Nanobody mutations against a bacterial adenosyltransferase domain protein

Our target is a bacterial protein containing an S-adenosyl-L-methionine hydroxide adenosyltransferase C-terminal domain. The site combines helix, strand and loop, with several hydrophobic side chains, exposed glycines and acidic residues.

Target sequence: MHWSSVREAHGAVAGTVLHVDRFGNLVTSIRAEAFESFGAVSVRLAGRALPFVGTYGDLTPGQAGALVGGSGRLEIAVREGSAAARLRARRGTPVVVSRSSPVRRVRRRP

Starting nanobody: QVQLVESGGGSVQAGGSLRLSCAASGYIYSIRSMAWFRQAPGKGDERVAVIGRYSGKTNYADSVKGRFTISQDNAKNTVYLQMNSLKPEDTALYYCASAPFSSPGGGFDNWGQGTQVTVSS

Predicted structure:
């Protein structure tokens, strides 16, 4: 089943990889507006946690991460490599964005 | 990494209008929301209006509701503040700010230098 729509529940949004671009980046079905209200986010691709970064330059060479790109969608990239190859991901691979967990050592009260 | 430049400030009589612009450059995709703040003489900062970069959702301070409108032209990476029915108490330094997706709690971490608005009675 392909997730052509985005589901949101309890600070999480689920979607899928739509396509692999010519750089090997994964373009997902999750539009930036779907998690805009979350504040800080965490990303899982097929259950694998990925760091969320501001730009490609925030990644170290070979590191995989998630970001918002020119598509206006959540994208997944590997600096100096192919995300599709590195993560063995393709169209239909599930992806989830959720609110970032608080720092485990100290939990701030509201 | 994101630079913000305001323009459009000036002097007007009460009841007049002004439109402020805030041009963003750099890696703009990281911007989650944009806002206009103002600082009046002898007062602290007030968040005047906020717009979500991707959703377009807006929020306003009670003091400006019905008079000010925030908008954006994402093709130009520019956010506007249309200020109508201006009052002397709207006199302030107006500045724009951006909040990135990566900021915990959604804080604004990037600021322009500001543009002065002066409303005379």
């Amino acid at each position: 089943m392909h997730w052509s729509s985005v589901r949101e529940a309890h600070g999480a949004v689920a979607g899928t990889v739509l396509h692999v671009d010519r750089f090997g980046n994964l373009v997902t079905s999750i539009r930036a507006e779907a998690f805009e209200s979350f504040g800080a986010v965490s990303v899982r691709l097929a259950g694998r946690a990925l760091p969320f970064v501001g730009t490609y330059g925030d990644l170290t060479p070979g590191q995989a991460g998630a970001l918002v790109g020119g598509s206006g969608r959540l994208e997944i990239a590997v600096r100096e490599g192919s995300a599709a190859a590195r993560l063995r991901a393709r169209r239909g691979t599930p992806v989830v964005v959720s609110r970032s967990s608080p720092v485990r050592r100290v939990r701030r009260r509201p | 990494q994101v630079q913000l430049v305001e323009s459009g400030g000036g002097s007007v009589q009460a009841g007049g209008s002004l439109r402020l612009s805030c041009a963003a450059s750099g890696y703009i995709y990281s911007i989650r929301s944009m806002a206009w703040f103002r600082q009046a003489p002898g007062k602290g900062d007030e968040r005047v209006a906020v717009i979500g970069r991707y959703s377009g959702k807006t929020n306003y301070a009670d003091s400006v509701k019905g008079r000010f409108t925030i908008s954006q032209d994402n093709a130009k990476n520019t956010v506007y503040l249309q200020m109508n029915s201006l009052k002397p108490e709207d006199t302030a330094l107006y500045y724009c700010a951006s909040a990135p997706f990566s900021s915990p709690g959604g804080g604004f971490d990037n600021w322009g230098q500001g543009t002065q608005v002066t409303v005379s009675s």

We number sequentially along each chain, without an antibody numbering scheme. All structures and binding effects here are model predictions, and experiments might show something different.

At the start, the nanobody's CDR1 lies against target Gly54, Thr55 and Val68 through Gly70. CDR2 meets target Ala32, Glu33 and Glu36, and CDR3 reaches target Phe35 and Phe52. Every mutation is in the nanobody, and each trial is compared with the baseline, the best design so far.

Trial 1. We begin with tyrosine in place of Arg32 and asparagine in place of Tyr54. The arginine rests against target Glu36, while Tyr54 touches target Ala32 and Glu33 and hydrogen-bonds to Glu36 through its backbone. The pair ranks far worse, with no reliable placement on the target. Losing a positive charge beside the glutamate or losing the aromatic ring could be responsible.

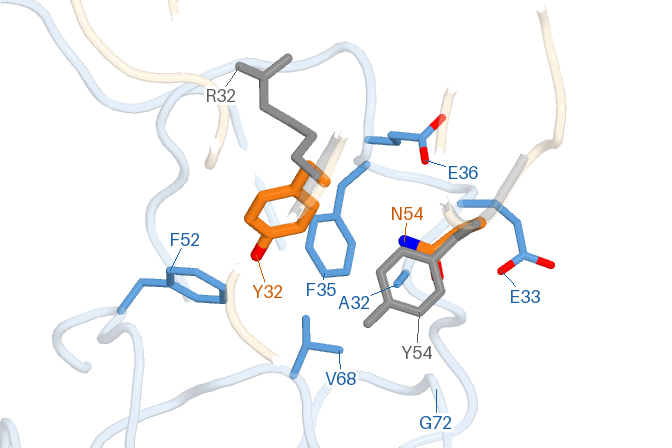
Tyr32 and Asn54 overlaid on the baseline pose near target Ala32, Glu33 and Glu36, with old side chains gray, new ones orange and target residues blue. Dashes in these pictures mark polar contacts in a single prediction; the text counts only contacts that most of the models share.

Trial 2. Now take valine in place of Phe101, whose ring contacts target Ala32, Phe35, Glu36, Phe52 and Val68. The calculation strongly disfavors it and finds no dependable pose. Valine is hydrophobic too, but probably too short to span this largely nonpolar patch.

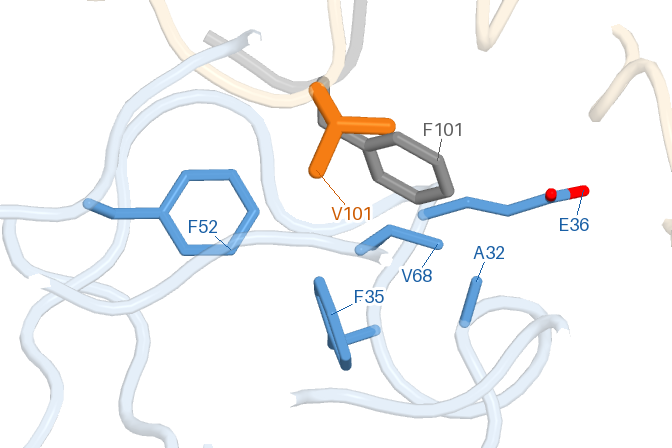
Valine at position 101, with target Ala32, Phe35, Glu36, Phe52 and Val68.

Trial 3. Here we have proline in place of Gly52 and leucine in place of Pro104. The old residues only graze target Glu36 and Ala40, respectively. This is predicted to be very damaging, and the binding mode becomes uncertain. Such faint contacts explain little, but adding or removing proline may reshape a loop.

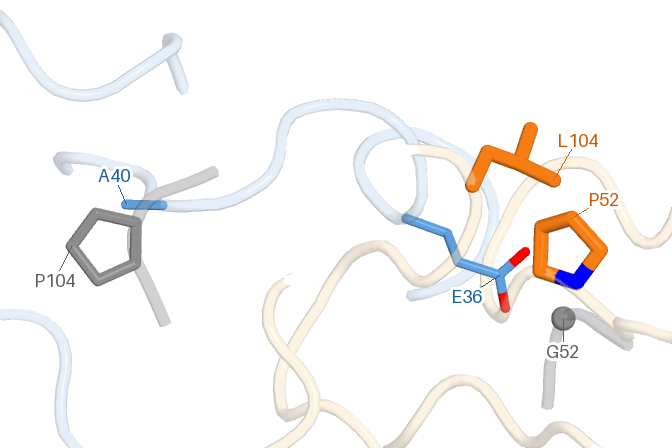
Pro52 and Leu104 overlaid on the baseline pose, with target Glu36 and Ala40.

Trial 4. Next comes asparagine in place of Tyr29, which covers target Gly69 and Gly70, together with isoleucine in place of Phe101 on the nonpolar patch. The variant ranks far worse and has no trustworthy pose. Two aromatic surfaces disappear together, so we cannot divide the blame.

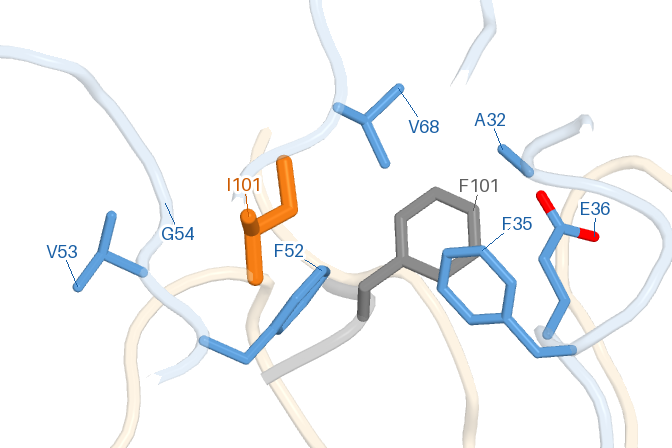
Isoleucine at position 101, with target Phe35, Phe52, Val68 and their neighbors.

Trial 5. Consider leucine in place of Phe101, alone, at that same patch around target Phe35 and Phe52. It is heavily disfavored by the calculation, again without a settled pose. With valine, isoleucine and leucine all appearing in much poorer designs, we can infer that the patch prefers a broad, flat ring.

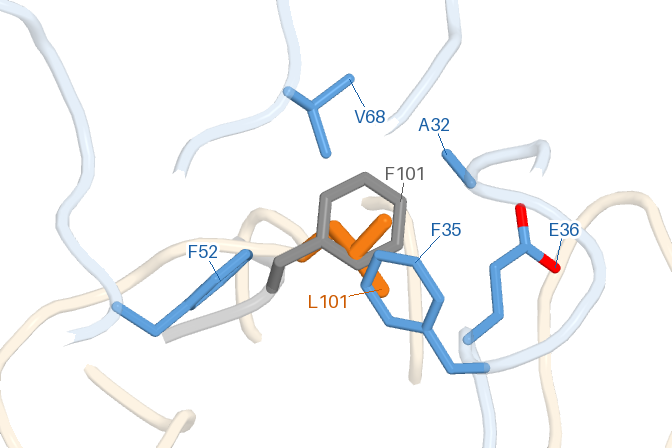
Leucine at position 101, with target Ala32, Phe35, Glu36, Phe52 and Val68.

Trial 6. We try lysine in place of Ser55 and tryptophan in place of Ser103. Ser55 hydrogen-bonds to target Glu36 through both backbone and side chain, while Ser103 just brushes target Ala40. The design ranks worse, and its placement is unreliable. Lysine's charge may be a poor substitute for a short, well-placed hydroxyl, or tryptophan may crowd the interface.

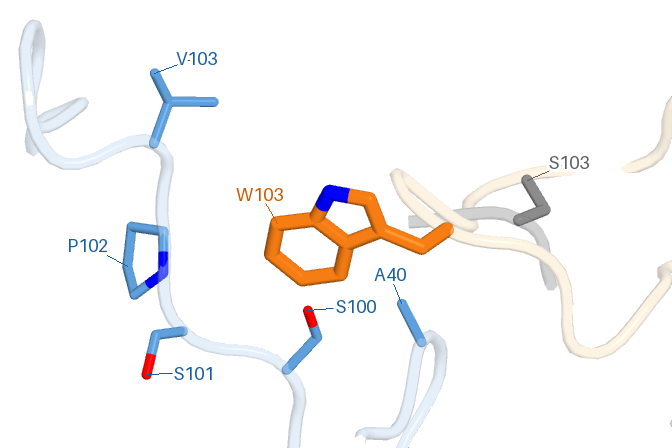
Trp103 overlaid on the baseline pose, with target Ala40 and Ser100 through Val103.

Trial 7. Now we put arginine in place of Ala99, a CDR3 residue with no persistent target contact. This is predicted to be highly advantageous, and it becomes the baseline. Arg99 makes no persistent contact either. Elsewhere, nanobody Arg32 gains a hydrogen bond to the backbone of target Glu36, while nanobody Arg53 loses its backbone bond to that residue. The benefit may be indirect, through loop shape, but the contacts do not establish why.

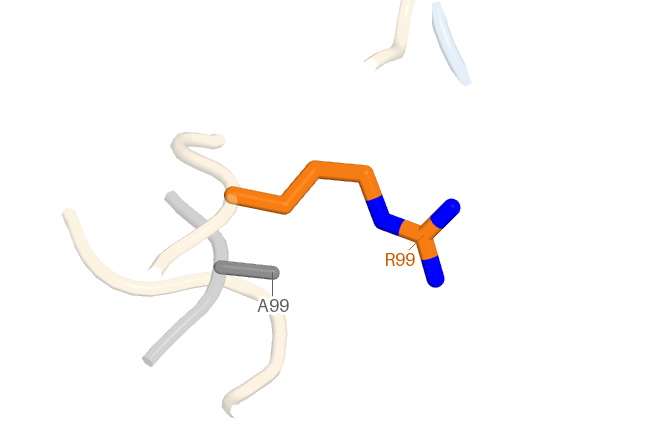
Arginine at position 99, with no target residue close enough to draw.

Trial 8. In CDR1 we test threonine in place of Ile28, which has no lasting contact with the target. The mutation is predicted to be tolerated, with no clear gain, so the baseline stays. Threonine also remains clear of the target, although nanobody Arg53 recovers its backbone bond to target Glu36. That bond alone seems to count for little.

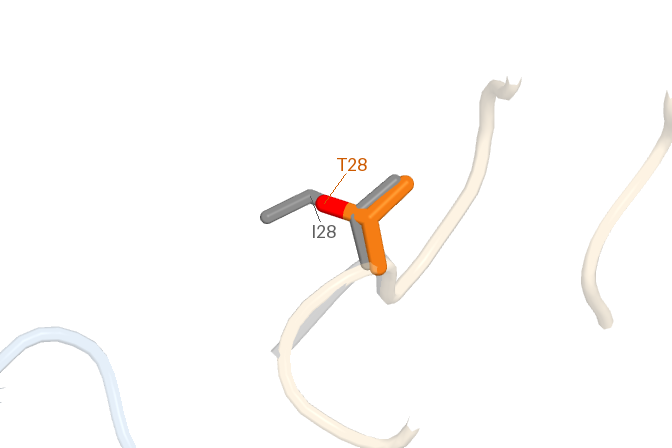
Threonine at position 28, with no target residue in drawing range.

Trial 9. Take leucine in place of Tyr54 and lysine in place of Ser102. The tyrosine now touches target Val68 as well as Ala32 and Glu33, and the serine lies against target Phe52 and Val53. Together they rank far worse. Leu54 keeps the backbone bond to target Glu36 but misses Val68, and Lys102 trades target Phe52 for Gly54. Nanobody Tyr27 loses target Gly54, while nanobody Ser103 gains hydrogen bonds to the target backbone at Val41 and Phe52. The lost packing may outweigh those bonds, though neither mutation is isolated.

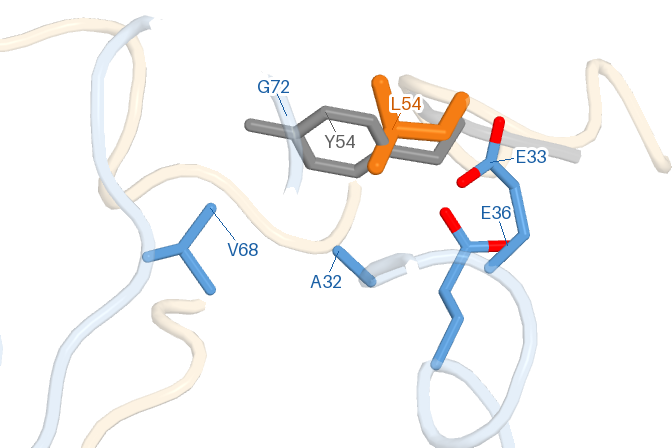
Leucine at position 54, with target Ala32, Glu33, Glu36, Val68 and Gly72.

Trial 10. We pair phenylalanine in place of Pro100, which has no stable target contact, with asparagine in place of Ser102, beside target Phe52 and Val53. The calculation favors this pair, and we carry both forward. Asn102 keeps the serine's contacts and adds target Gly54, while Phe100 stays off the target. The slightly longer polar side chain may fit better, or replacing proline may relax CDR3.

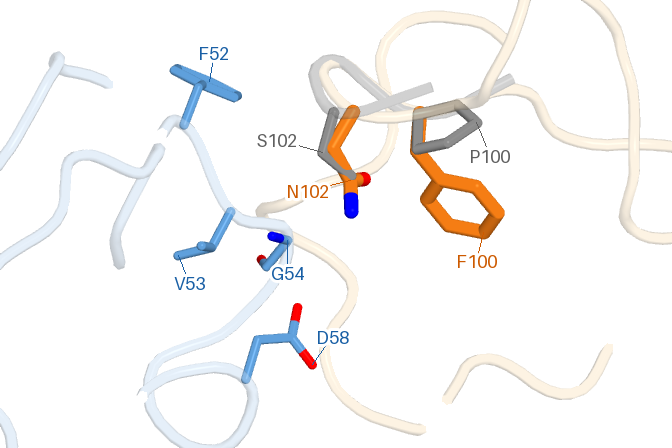
Phe100 and Asn102, with target Phe52, Val53, Gly54 and Asp58.

Trial 11. Next is asparagine in place of Arg32, with alanine in place of Gly106. The arginine lies against target Glu36 and bonds to its backbone; the glycine has no regular partner. The ranking is essentially unchanged, and we keep the baseline. Asn32 preserves both interactions, and Ala106 makes no steady contact. Nanobody Asn102 exchanges target Val53 and Gly54 for backbone bonds at Gly39 and Val41, while nanobody Phe101 loses target Glu36. These gains and losses may cancel.

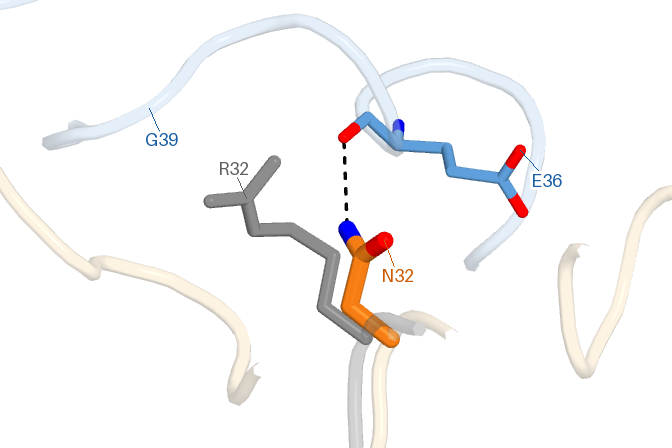
Asparagine at position 32, with target Glu36 and Gly39.

Trial 12. Here is arginine in place of Phe108, which only skims target Arg109. The mutation is predicted to be damaging. Arg108 has no sustained target contact. Like charges may repel, or the phenylalanine may help support CDR3; so light a contact cannot settle it.

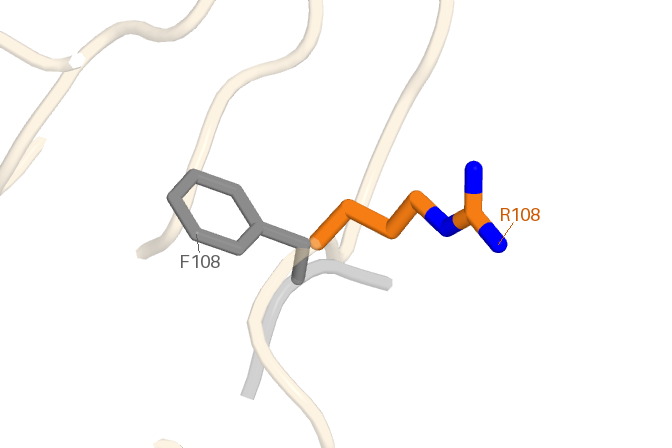
Arginine at position 108, with no target residue near enough to show.

Trial 13. We return to asparagine in place of Arg32, beside target Glu36, this time alone. It ranks level with the baseline and is not adopted. Asn32 again keeps the packing and the hydrogen bond. Nanobody Asn102 again shifts toward target Gly39 and Val41, and nanobody Tyr54 and Phe101 each lose an interaction with Glu36. Position 32 apparently needs no positive charge in this design, and the alanine in trial 11 seems to have mattered little.

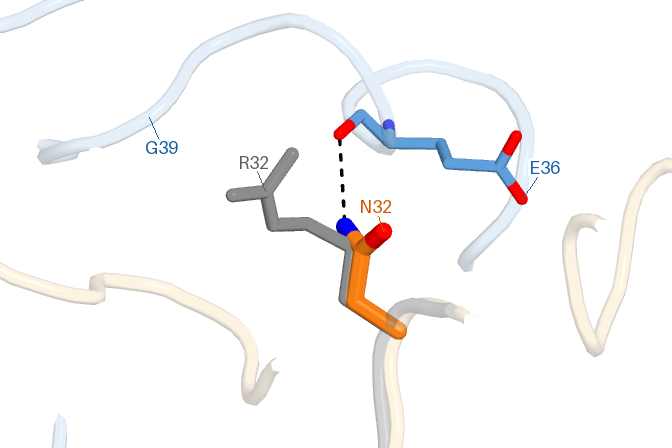
The single mutation to Asn32, with target Glu36 and Gly39.

Trial 14. Now consider isoleucine in place of Met34, which has no consistent target contact. The calculation is indifferent, so methionine stays. Isoleucine makes no such contact either, and probably serves equally well as a hydrophobic residue within the nanobody fold.

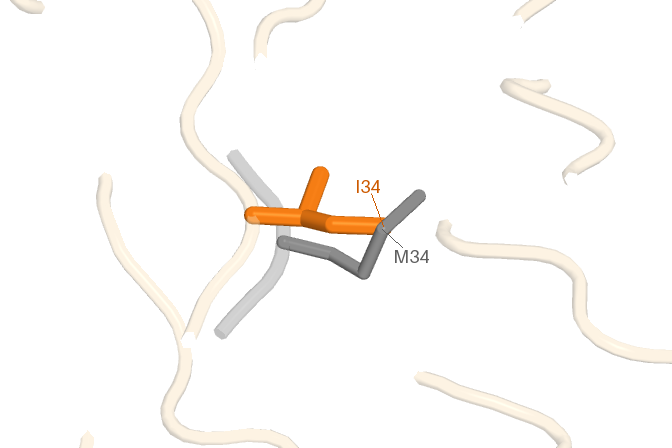
Isoleucine at position 34, with no target residue close enough to appear.

Trial 15. We combine phenylalanine in place of Tyr29, over target Gly69 and Gly70, with serine in place of Pro104, now clear of the target. The combination is disfavored by the calculation. Phe29 still covers both glycines and Ser104 stays clear, so contacts do not explain the decline. The missing hydroxyl or a more flexible CDR3 could contribute.

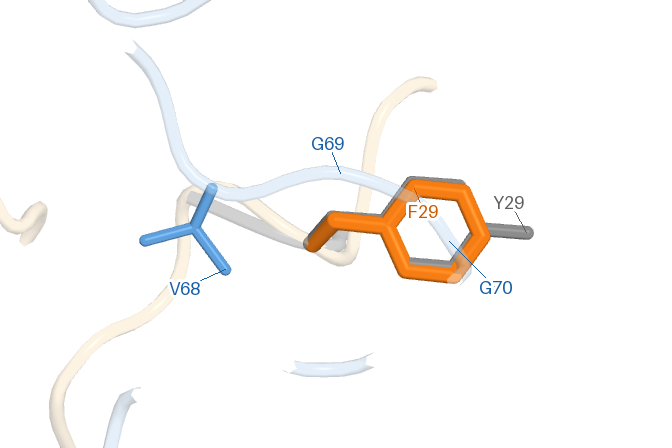
Phenylalanine at position 29, with target Val68, Gly69 and Gly70.

Trial 16. Take lysine in place of Tyr54, which sits against target Ala32, Glu33 and Val68 and bonds through its backbone to Glu36. This ranks far worse, leaving no credible pose. Despite the nearby glutamates, a positive charge apparently cannot replace the ring's packing, a reading consistent with the asparagine and leucine trials.

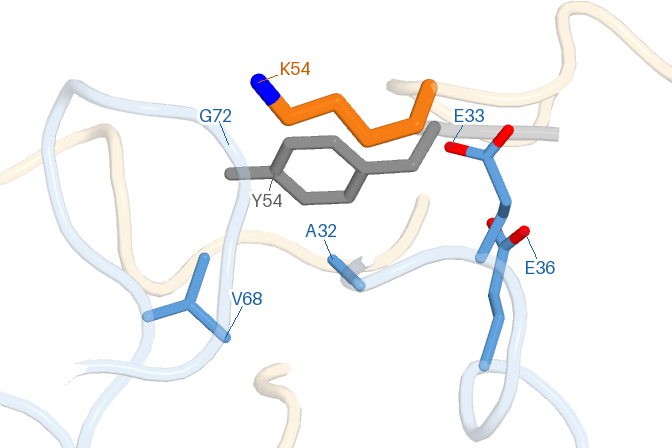
Lysine at position 54, with target Ala32, Glu33, Glu36, Val68 and Gly72.

The best design is therefore the one from trial 10, carrying Arg99, Phe100 and Asn102. It ranks far better than the start, and its interface is predicted with confidence.

Final nanobody: QVQLVESGGGSVQAGGSLRLSCAASGYIYSIRSMAWFRQAPGKGDERVAVIGRYSGKTNYADSVKGRFTISQDNAKNTVYLQMNSLKPEDTALYYCASRFFNSPGGGFDNWGQGTQVTVSS

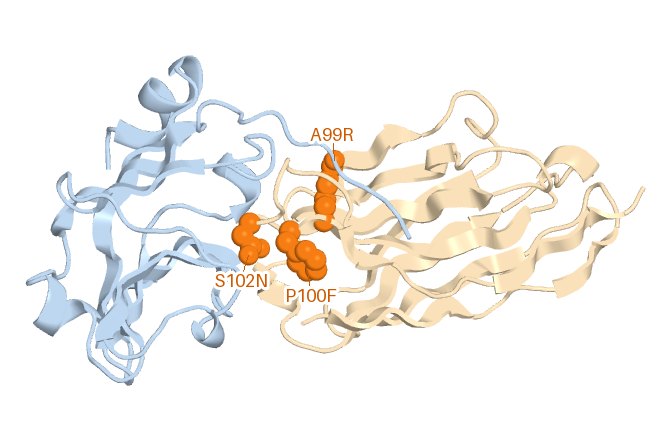
The whole final complex, target pale blue and nanobody pale orange, with side chains that differ from the start as orange spheres.

So what does this target want? The predictions favor aromatic rings at nanobody positions 101 and 54, with phenylalanine against target Phe35, Phe52 and Val68, and tyrosine against target Ala32, Glu33 and Val68. Nanobody Tyr27 and Tyr29 cover the target's exposed glycines, though neither is tested alone. Around target Glu36, the favored design offers hydrogen bonds from Ser55, the backbone of Tyr54, and position 32, where arginine and asparagine do equally well.

In CDR3, the predictions favor Arg99 and the pairing of Phe100 with Asn102, although only the asparagine steadily touches the target. They argue against aliphatic replacements for Phe101, lysine at 54 and arginine at 108. On the weaker evidence of paired mutations, they also caution against disturbing the nanobody's Gly52, Ser55 or Pro104.